Side-chain recognition between a nanobody and a Limoniibacter surface antigen protein

The target is a surface antigen domain-containing protein from Limoniibacter endophyticus, and the sequence used here may represent a single domain of it. The binder is a nanobody of 123 residues. All structures and binding effects described here come from computational prediction, and none has been measured.

Target sequence: MSVMGSAKQPPVDTDVRTGAVVSSSPAVDSAASSDMFTIRNAVTSTDLEQAAVQPLAWANAETGSRGIIEKIQQYEEQNRLCRKFEVLRESYKGVAMFDGDACVANNGEWMVRRFEQR

Starting nanobody: QVQLVESGGGLVQAGGSLRLSCAASGSIFSNFMDGWYRQAPGKERELVAAITSGGLTYYADSVKGRFTISRDNAKNTVYLQMNSLKPEDTAVYYCNFLSVPDPSSTGRADTYWGKGTPVTVSS

Computed backbone of the complex, before any changes:
């Protein structure tokens, strides 16, 4: 599959519905989705030995958001390589902590499974 | 050499208050984010509060409403006012200053840590 992955938002999963209760979904607005891609790219491109001793700064020029990524831990799940991490995100809405998780999909691309405000 | 010096820790009764200070000596470049972390025995370090270079603040849920972070730029000093202290707040508290070479791009942060100041809250 020819995927131009670096600048694209992840697709909104229209099969994930909240029913009658209002709840946040992983991709609730374009700014958050753009930040998620920036963070994913930073997490997946980093050297784990270096990330273990220093926080990883991130910034998204498109949204003006910035912050730090901490506690990147690599693990395997059902023979898939995964990374979990914590993100402090400063955006126009304020500063919040997020928990994130991403795994390599069958096509070899990293896919974010979880990006939830704590 | 940049050094961070914490002060204000100690022993306090539950319900009491402490104010921690973290002063930077020398030239410190706070272009990103400063914070207070804590680590209790046998637990991972956790971020308690942060203040961005733009003055926005973050608090962990466990301290929201009780702790206040502030910064005096003229003094290169960050404070943590801790009110309504609980035994669960017992930990070594560390201040942290973060600096990045280019705050508009992804990159490694230069981190400066204090040596820590112990806080014990007795019940």
């Amino acid at each position: 599959m020819s995927v131009m992955g670096s600048a694209k938002q992840p697709p909104v999963d229209t099969d994930v519905r909240t029913g009658a209760v209002v709840s946040s979904s992983p991709a609730v607005d374009s700014a958050a989705s753009s930040d998620m891609f920036t963070i994913r790219n930073a997490v997946t491109s980093t050297d784990l030995e270096q990330a273990a001793v220093q926080p990883l700064a991130w910034a998204n020029a498109e949204t003006g958001s910035r912050g730090i990524i901490e506690k990147i831990q690599q693990y395997e799940e059902q023979n898939r390589l995964c990374r979990k991490f914590e993100v402090l995100r400063e955006s126009y809405k304020g500063v919040a902590m997020f928990d994130g998780d991403a795994c390599v999909a069958n096509n070899g691309e990293w896919m974010v499974r979880r990006f939830e405000q704590r | 050499q940049v050094q961070l010096v914490e002060s204000g820790g100690g022993l306090v009764q539950a319900g009491g208050s402490l104010r921690l200070s973290c002063a930077a000596s020398g030239s410190i470049f706070s272009n990103f984010m400063d914070g207070w972390y804590r680590q209790a025995p046998g637990k991972e370090r956790e971020l308690v509060a942060a203040i961005t270079s733009g003055g926005l603040t973050y608090y962990a849920d466990s301290v929201k409403g009780r702790f206040t972070i502030s910064r005096d730029n003229a003094k290169n000093t960050v404070y943590l006012q801790m009110n309504s202290l609980k035994p669960e707040d017992t930990a070594v508290y560390y201040c942290n200053f973060l600096s990045v070479p280019d705050p508009s791009s992804t990159g490694r942060a230069d981190t400066y840590w204090g040596k820590g100041t112990p806080v014990t809250v007795s019940s």

Residues are numbered sequentially along each chain, without an antibody numbering scheme. The site lies mainly on the target's beta strands, where nonpolar Ala57, Ile68, Leu88, Val95 and Met97 mix with charged Arg66, Glu70 and Glu90. The nanobody meets it with all three binding loops (CDR1, CDR2 and CDR3) and part of its framework. Each mutant is compared with the parent sequence, meaning the best design up to that point.

The first mutant changes binder tyrosine 58 to isoleucine. This CDR2 tyrosine rests against target Leu88, Val95, Ala96 and Met97. The mutation likely makes the nanobody a looser binder than the parent sequence, and it is dropped. Isoleucine reaches the same four residues, so the contacts alone do not explain the loss, though a broad ring may cover this nonpolar patch better than a branched chain.

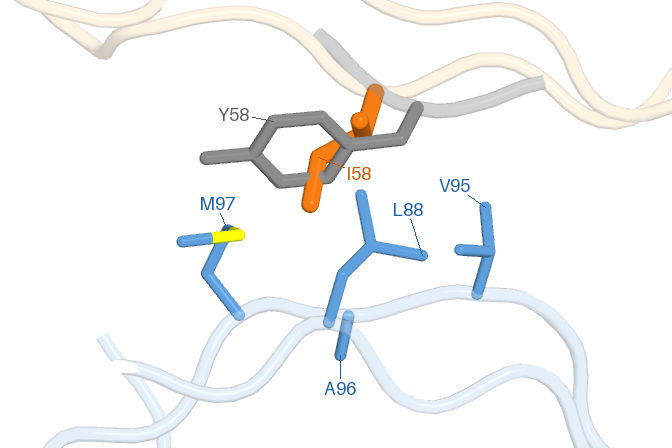
Tyrosine 58 to isoleucine, with the old side chain in gray, the new one in orange, and target Leu88, Val95, Ala96 and Met97 in blue. Only one of the repeated predictions is pictured each time, with dashes for its possible hydrogen bonds; the discussion ignores those that don't recur across predictions.

The next mutation, tyrosine 58 to serine, replaces the same ring on the same patch. Carrying it, the binder is predicted to attach far less firmly, so tyrosine stays. Ser58 only grazes target Val95, and binder Phe32 loses contact with target Ala57. A small polar side chain probably leaves most of the patch uncovered.

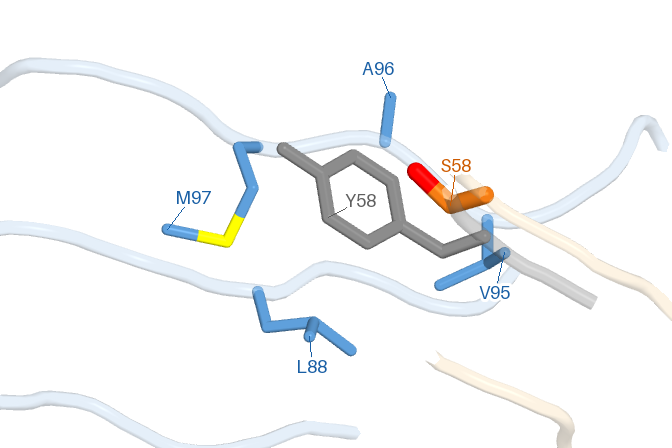
Tyrosine 58 to serine, beside target Leu88, Val95, Ala96 and Met97.

A double mutant combines tyrosine 58 to leucine with threonine 106 to arginine, replacing both that ring and a CDR3 residue lying against target Trp58. This binder should bind much less avidly than the parent sequence, and neither mutation is kept. The complex cannot be modelled reliably, so the new contacts are unknown and the loss cannot be assigned to either change.

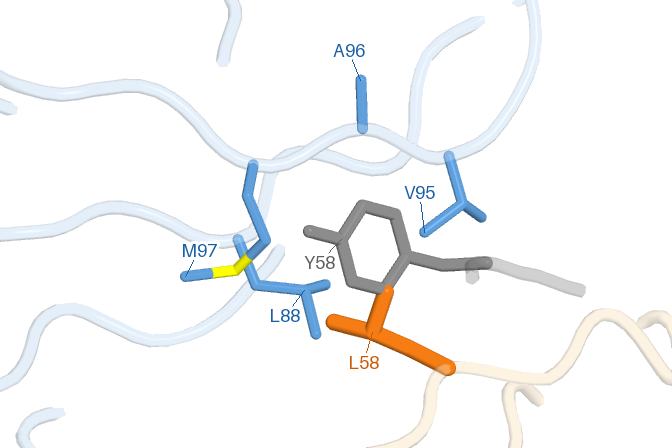
Tyrosine 58 to leucine, with target Leu88, Val95, Ala96 and Met97.

Here tyrosine 58 to valine is examined with alanine 50 to serine. Ala50, also in CDR2, brushes target Leu88 in the patch that the tyrosine covers. Predicted binding is greatly diminished, and the pair is discarded. Again no dependable bound arrangement emerges. Losing the ring is a plausible cause, given the single mutants, but Ser50 may contribute.

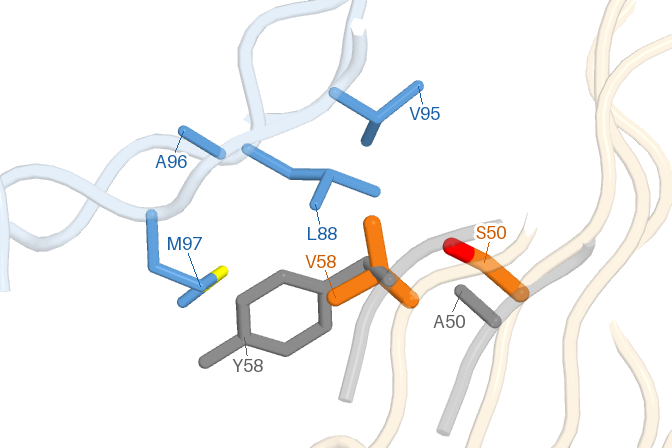
Tyrosine 58 to valine and alanine 50 to serine, with target Leu88, Val95, Ala96 and Met97.

In CDR3, glycine 107 to serine alters a residue whose backbone forms a hydrogen bond with the backbone of target Ala57. The mutation likely makes the nanobody a tighter binder, and this mutant becomes the parent sequence. Ser107 has no lasting contact with the target. Binder Thr106 gains contact with target Ala59, while binder Arg108 lets go of target Gln50. The loop appears to settle differently, but these changes do not clearly account for the gain.

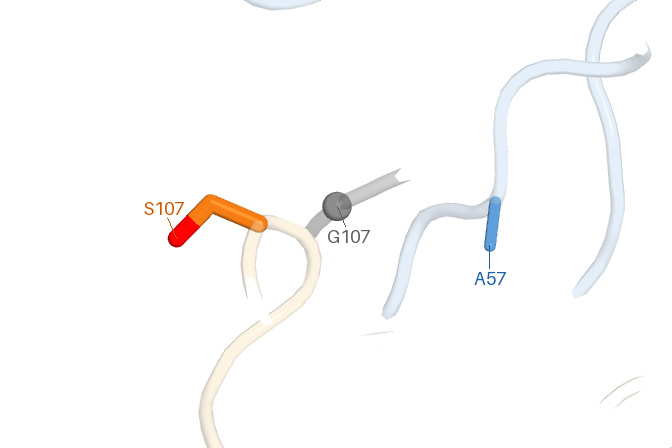
Glycine 107 to serine, shown with target Ala57.

Phenylalanine 32 to leucine replaces a CDR1 ring that lies across target Ala57, Arg66 and Gly67. With this mutation, the binder is expected to attach far less firmly, and Phe32 is retained. Leucine reaches only Arg66, and binder Thr106 loses target Ala59. Glycine leaves a strand's backbone open to a flat ring, and this parent sequence seems to depend on such a fit.

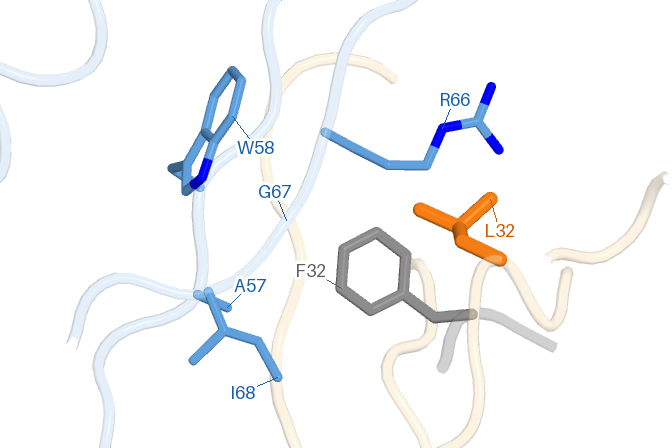
Phenylalanine 32 to leucine, with target Ala57, Trp58, Arg66, Gly67 and Ile68.

The next mutant carries two CDR3 changes, leucine 98 to isoleucine and arginine 108 to tyrosine. In the parent sequence, Leu98 just reaches target Ile68 and Arg108 has no stable partner. The mutant should bind more avidly, and both mutations are carried forward. Ile98 sits against target Ile68, whereas Tyr108 finds no consistent contact. Closer nonpolar packing is a reasonable explanation, although neither mutation is tested alone.

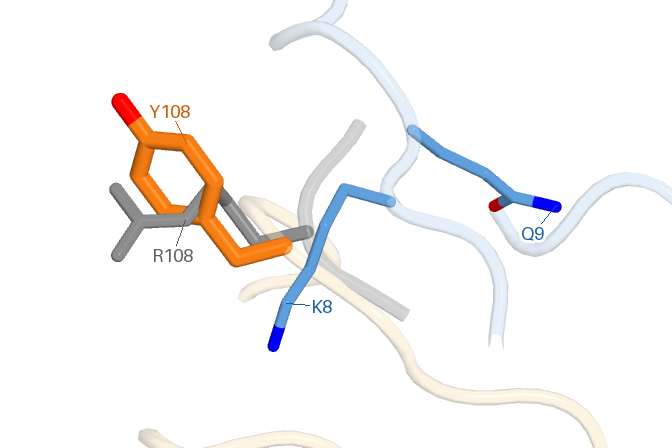
Arginine 108 to tyrosine, with the old binder laid onto the new pose and target Lys8 and Gln9 drawn.

Methionine 33 to leucine is examined together with serine 105 to valine. Met33 in CDR1 contacts target Ile68 and Leu88, while Ser105 in CDR3 skims target Ala59. Computed binding is essentially unaffected, and the parent sequence stands. Leu33 keeps only Leu88, and Val105 lightly touches Ala57 and Ala59. The two changes may each be minor, or they may offset one another.

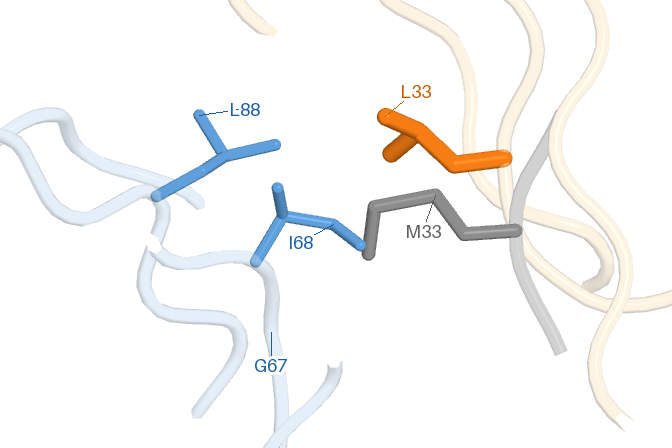
Methionine 33 to leucine, with target Gly67, Ile68 and Leu88.

Another pair is leucine 56 to serine in CDR2 and threonine 111 to serine in CDR3. Binder Leu56 leans on target Glu90 and Val95, and Thr111 on target Pro55. The mutations likely make the binder neither tighter nor looser, and they are not adopted. Ser56 retains only a faint touch on its two partners, while Ser111 still meets Pro55. The leucine's packing therefore seems to contribute little.

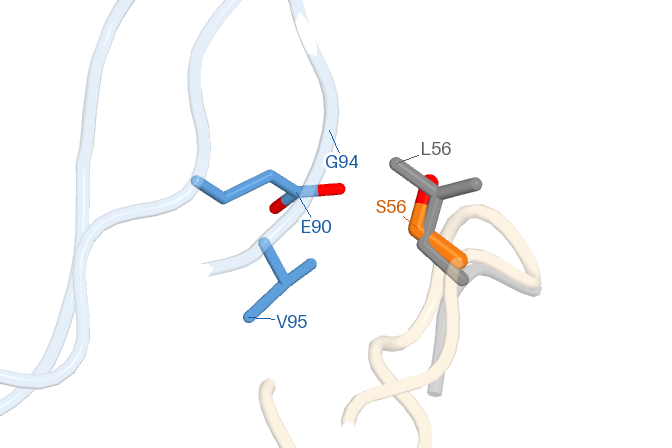
Leucine 56 to serine, with target Glu90, Gly94 and Val95.

Threonine 106 to phenylalanine puts a ring where the binder meets target Trp58. Carrying it, the binder is predicted to attach less firmly, so threonine remains. Phe106 lies against target Ser45 and Leu56 instead. In CDR1, Phe32 loses target Ala57 and Met33 loses target Ile68, which suggests that accommodating the bulky ring shifts the nanobody at the expense of other contacts.

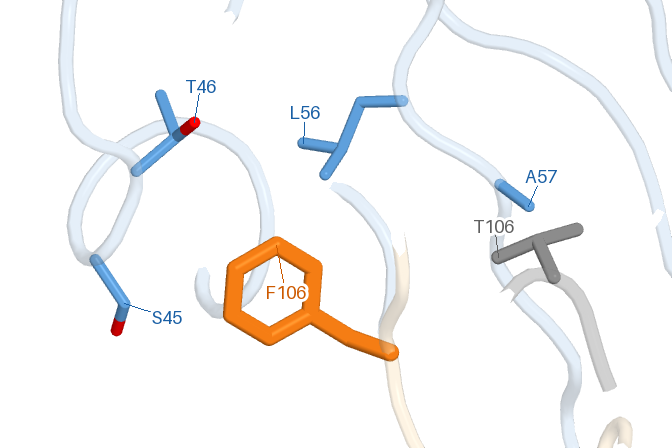
Threonine 106 to phenylalanine, with the old binder laid onto the new pose and target Ser45, Thr46, Leu56 and Ala57 drawn.

Threonine 111 to serine now appears alone, at the binder's contact with target Pro55. This mutant should bind about as avidly as the parent sequence, which is kept. Serine preserves the proline contact, so the threonine's methyl group is probably dispensable.

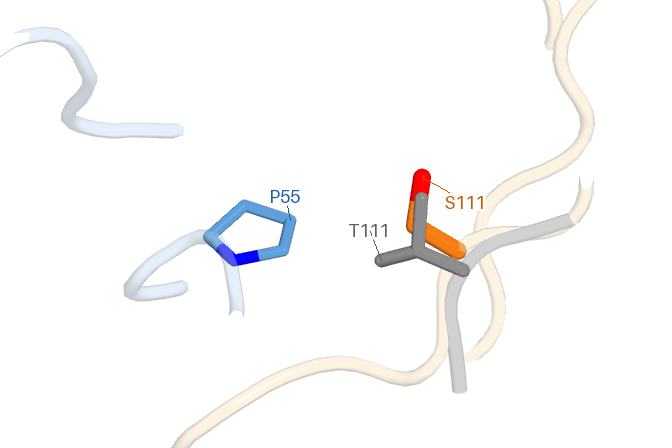
Threonine 111 to serine beside target Pro55, with the old binder laid onto the new pose.

Here tyrosine 108 to glutamate is examined with threonine 111 to tyrosine. Binder Tyr108 has no regular partner, and Thr111 rests on target Pro55. Predicted binding is enhanced, and both mutations enter the parent sequence. Glu108 also lacks a stable contact, but Tyr111 spreads over target Gln54, Pro55 and Ala57 and forms a hydrogen bond with the Ala57 backbone. Binder Thr106 gains a hydrogen bond to the same residue's backbone, framework Trp113 meets target Gln54, and binder Leu56 loses target Glu90. Tyrosine offers both a broad face and a hydroxyl group, which plausibly suits this stretch, though a contribution from Glu108 cannot be excluded.

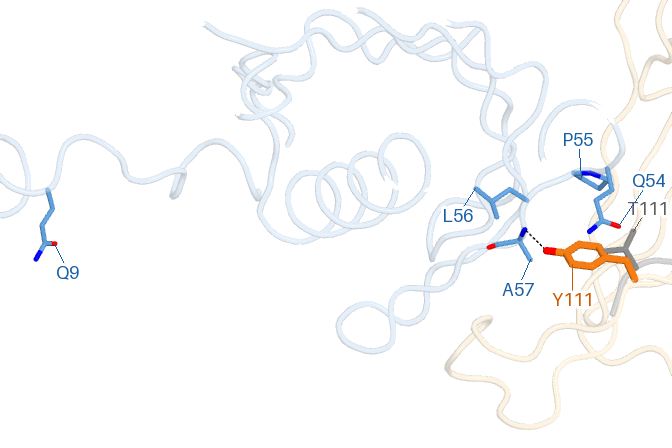
Threonine 111 to tyrosine, with target Gln9, Gln54, Pro55, Leu56 and Ala57.

The following mutant changes glycine 54 to arginine in CDR2 and returns glutamate 108 to tyrosine. Neither old residue engages the target consistently. The pair likely leaves the binder neither tighter nor looser, and it is set aside. Arg54 forms a salt bridge with target Glu90 and a hydrogen bond to the backbone of target Gly64, but it also approaches the positive charge of target Arg66. Tyr108 remains unengaged, binder Leu56 regains Glu90, and binder Thr106 loses target Ala59. Repulsion between the arginines may cancel the benefit of the new bonds.

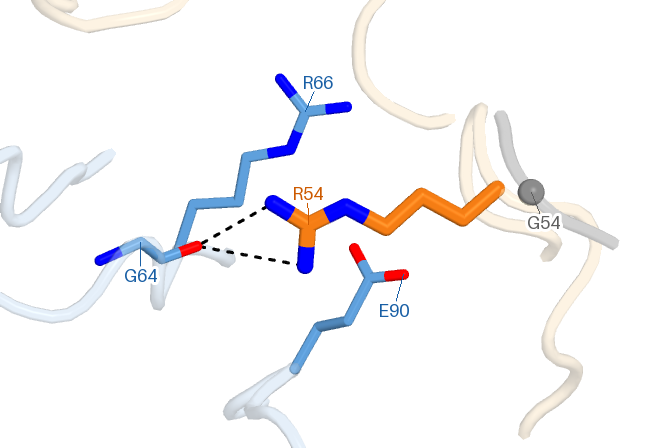
Glycine 54 to arginine, with target Gly64, Arg66 and Glu90.

Glycine 54 to arginine is then paired with phenylalanine 32 to leucine. The glycine has no fixed partner, while the ring covers target Ala57, Arg66 and Gly67. Carrying both, the binder is expected to attach with about equal firmness, and the parent sequence is unchanged. Leu32 again reaches only Arg66. Arg54 bonds to the target Gly64 backbone and lies against Glu90, still near Arg66 and now without the salt bridge. Binder Leu56 regains Glu90, Tyr111 trades packing on target Ala57 for a hydrogen bond to the Pro55 backbone, and binder Trp113 leaves target Gln54. Leucine was very costly earlier, so Arg54 or the CDR3 mutations acquired since may compensate for the missing ring.

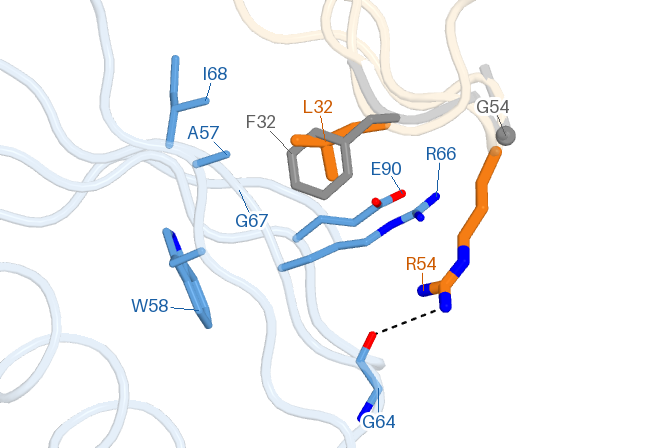
Phenylalanine 32 to leucine and glycine 54 to arginine, with target residues including Ala57, Gly64, Arg66, Gly67 and Glu90.

Serine 107 to glycine restores the original residue at a CDR3 position that has no persistent target contact. This binder should bind about as avidly as the parent sequence, so serine stays. Gly107 does not recover its former hydrogen bond with target Ala57. The earlier advantage of serine apparently depended on the surrounding loop, which has since changed.

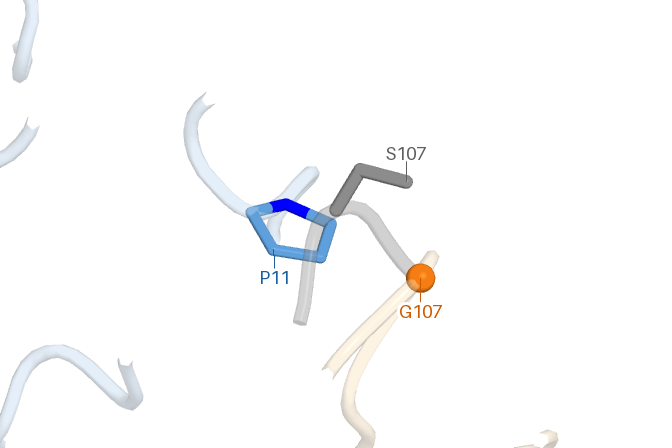
Serine 107 to glycine, with the old binder laid onto the new pose and target Pro11 drawn.

The best design overall differs from the start by four CDR3 mutations: leucine 98 to isoleucine, glycine 107 to serine, arginine 108 to glutamate and threonine 111 to tyrosine. It is predicted to bind far better than the starting nanobody, and its interface is modelled with confidence.

Final nanobody: QVQLVESGGGLVQAGGSLRLSCAASGSIFSNFMDGWYRQAPGKERELVAAITSGGLTYYADSVKGRFTISRDNAKNTVYLQMNSLKPEDTAVYYCNFISVPDPSSTSEADYYWGKGTPVTVSS

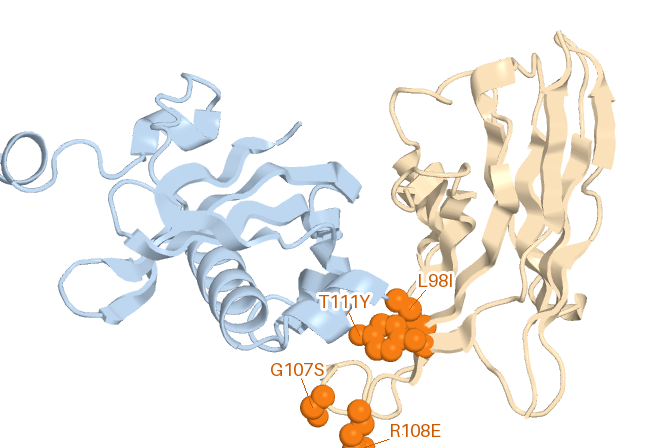
The final complex, with the target in pale blue, the binder in pale orange and the side chains that differ from the start as orange spheres.

Against this target, the predictions favor aromatic side chains at three binder positions. Tyr58 covers the patch around target Leu88 and Met97, and every mutant lacking it fares worse. Phe32 spans target Ala57, Arg66 and Gly67, although leucine is tolerated in one later combination. Tyr111, introduced alongside Glu108, lies over target Gln54, Pro55 and Ala57. Around these rings, the favored designs have nonpolar Met33 and Ile98 near target Ile68 and a small polar Thr106 beside target Trp58. They also keep hydrogen bonds from binder Tyr37 and Thr52 to target Glu70 and Glu90, respectively, though no mutant tests these.

The predictions argue against small or aliphatic residues at binder position 58 and a bulky ring at 106, and they show no net gain from the mutants that place an arginine near target Arg66. Binder positions 56, 105 and 108 appear more permissive, while the preference at 107 seems to depend on the rest of CDR3.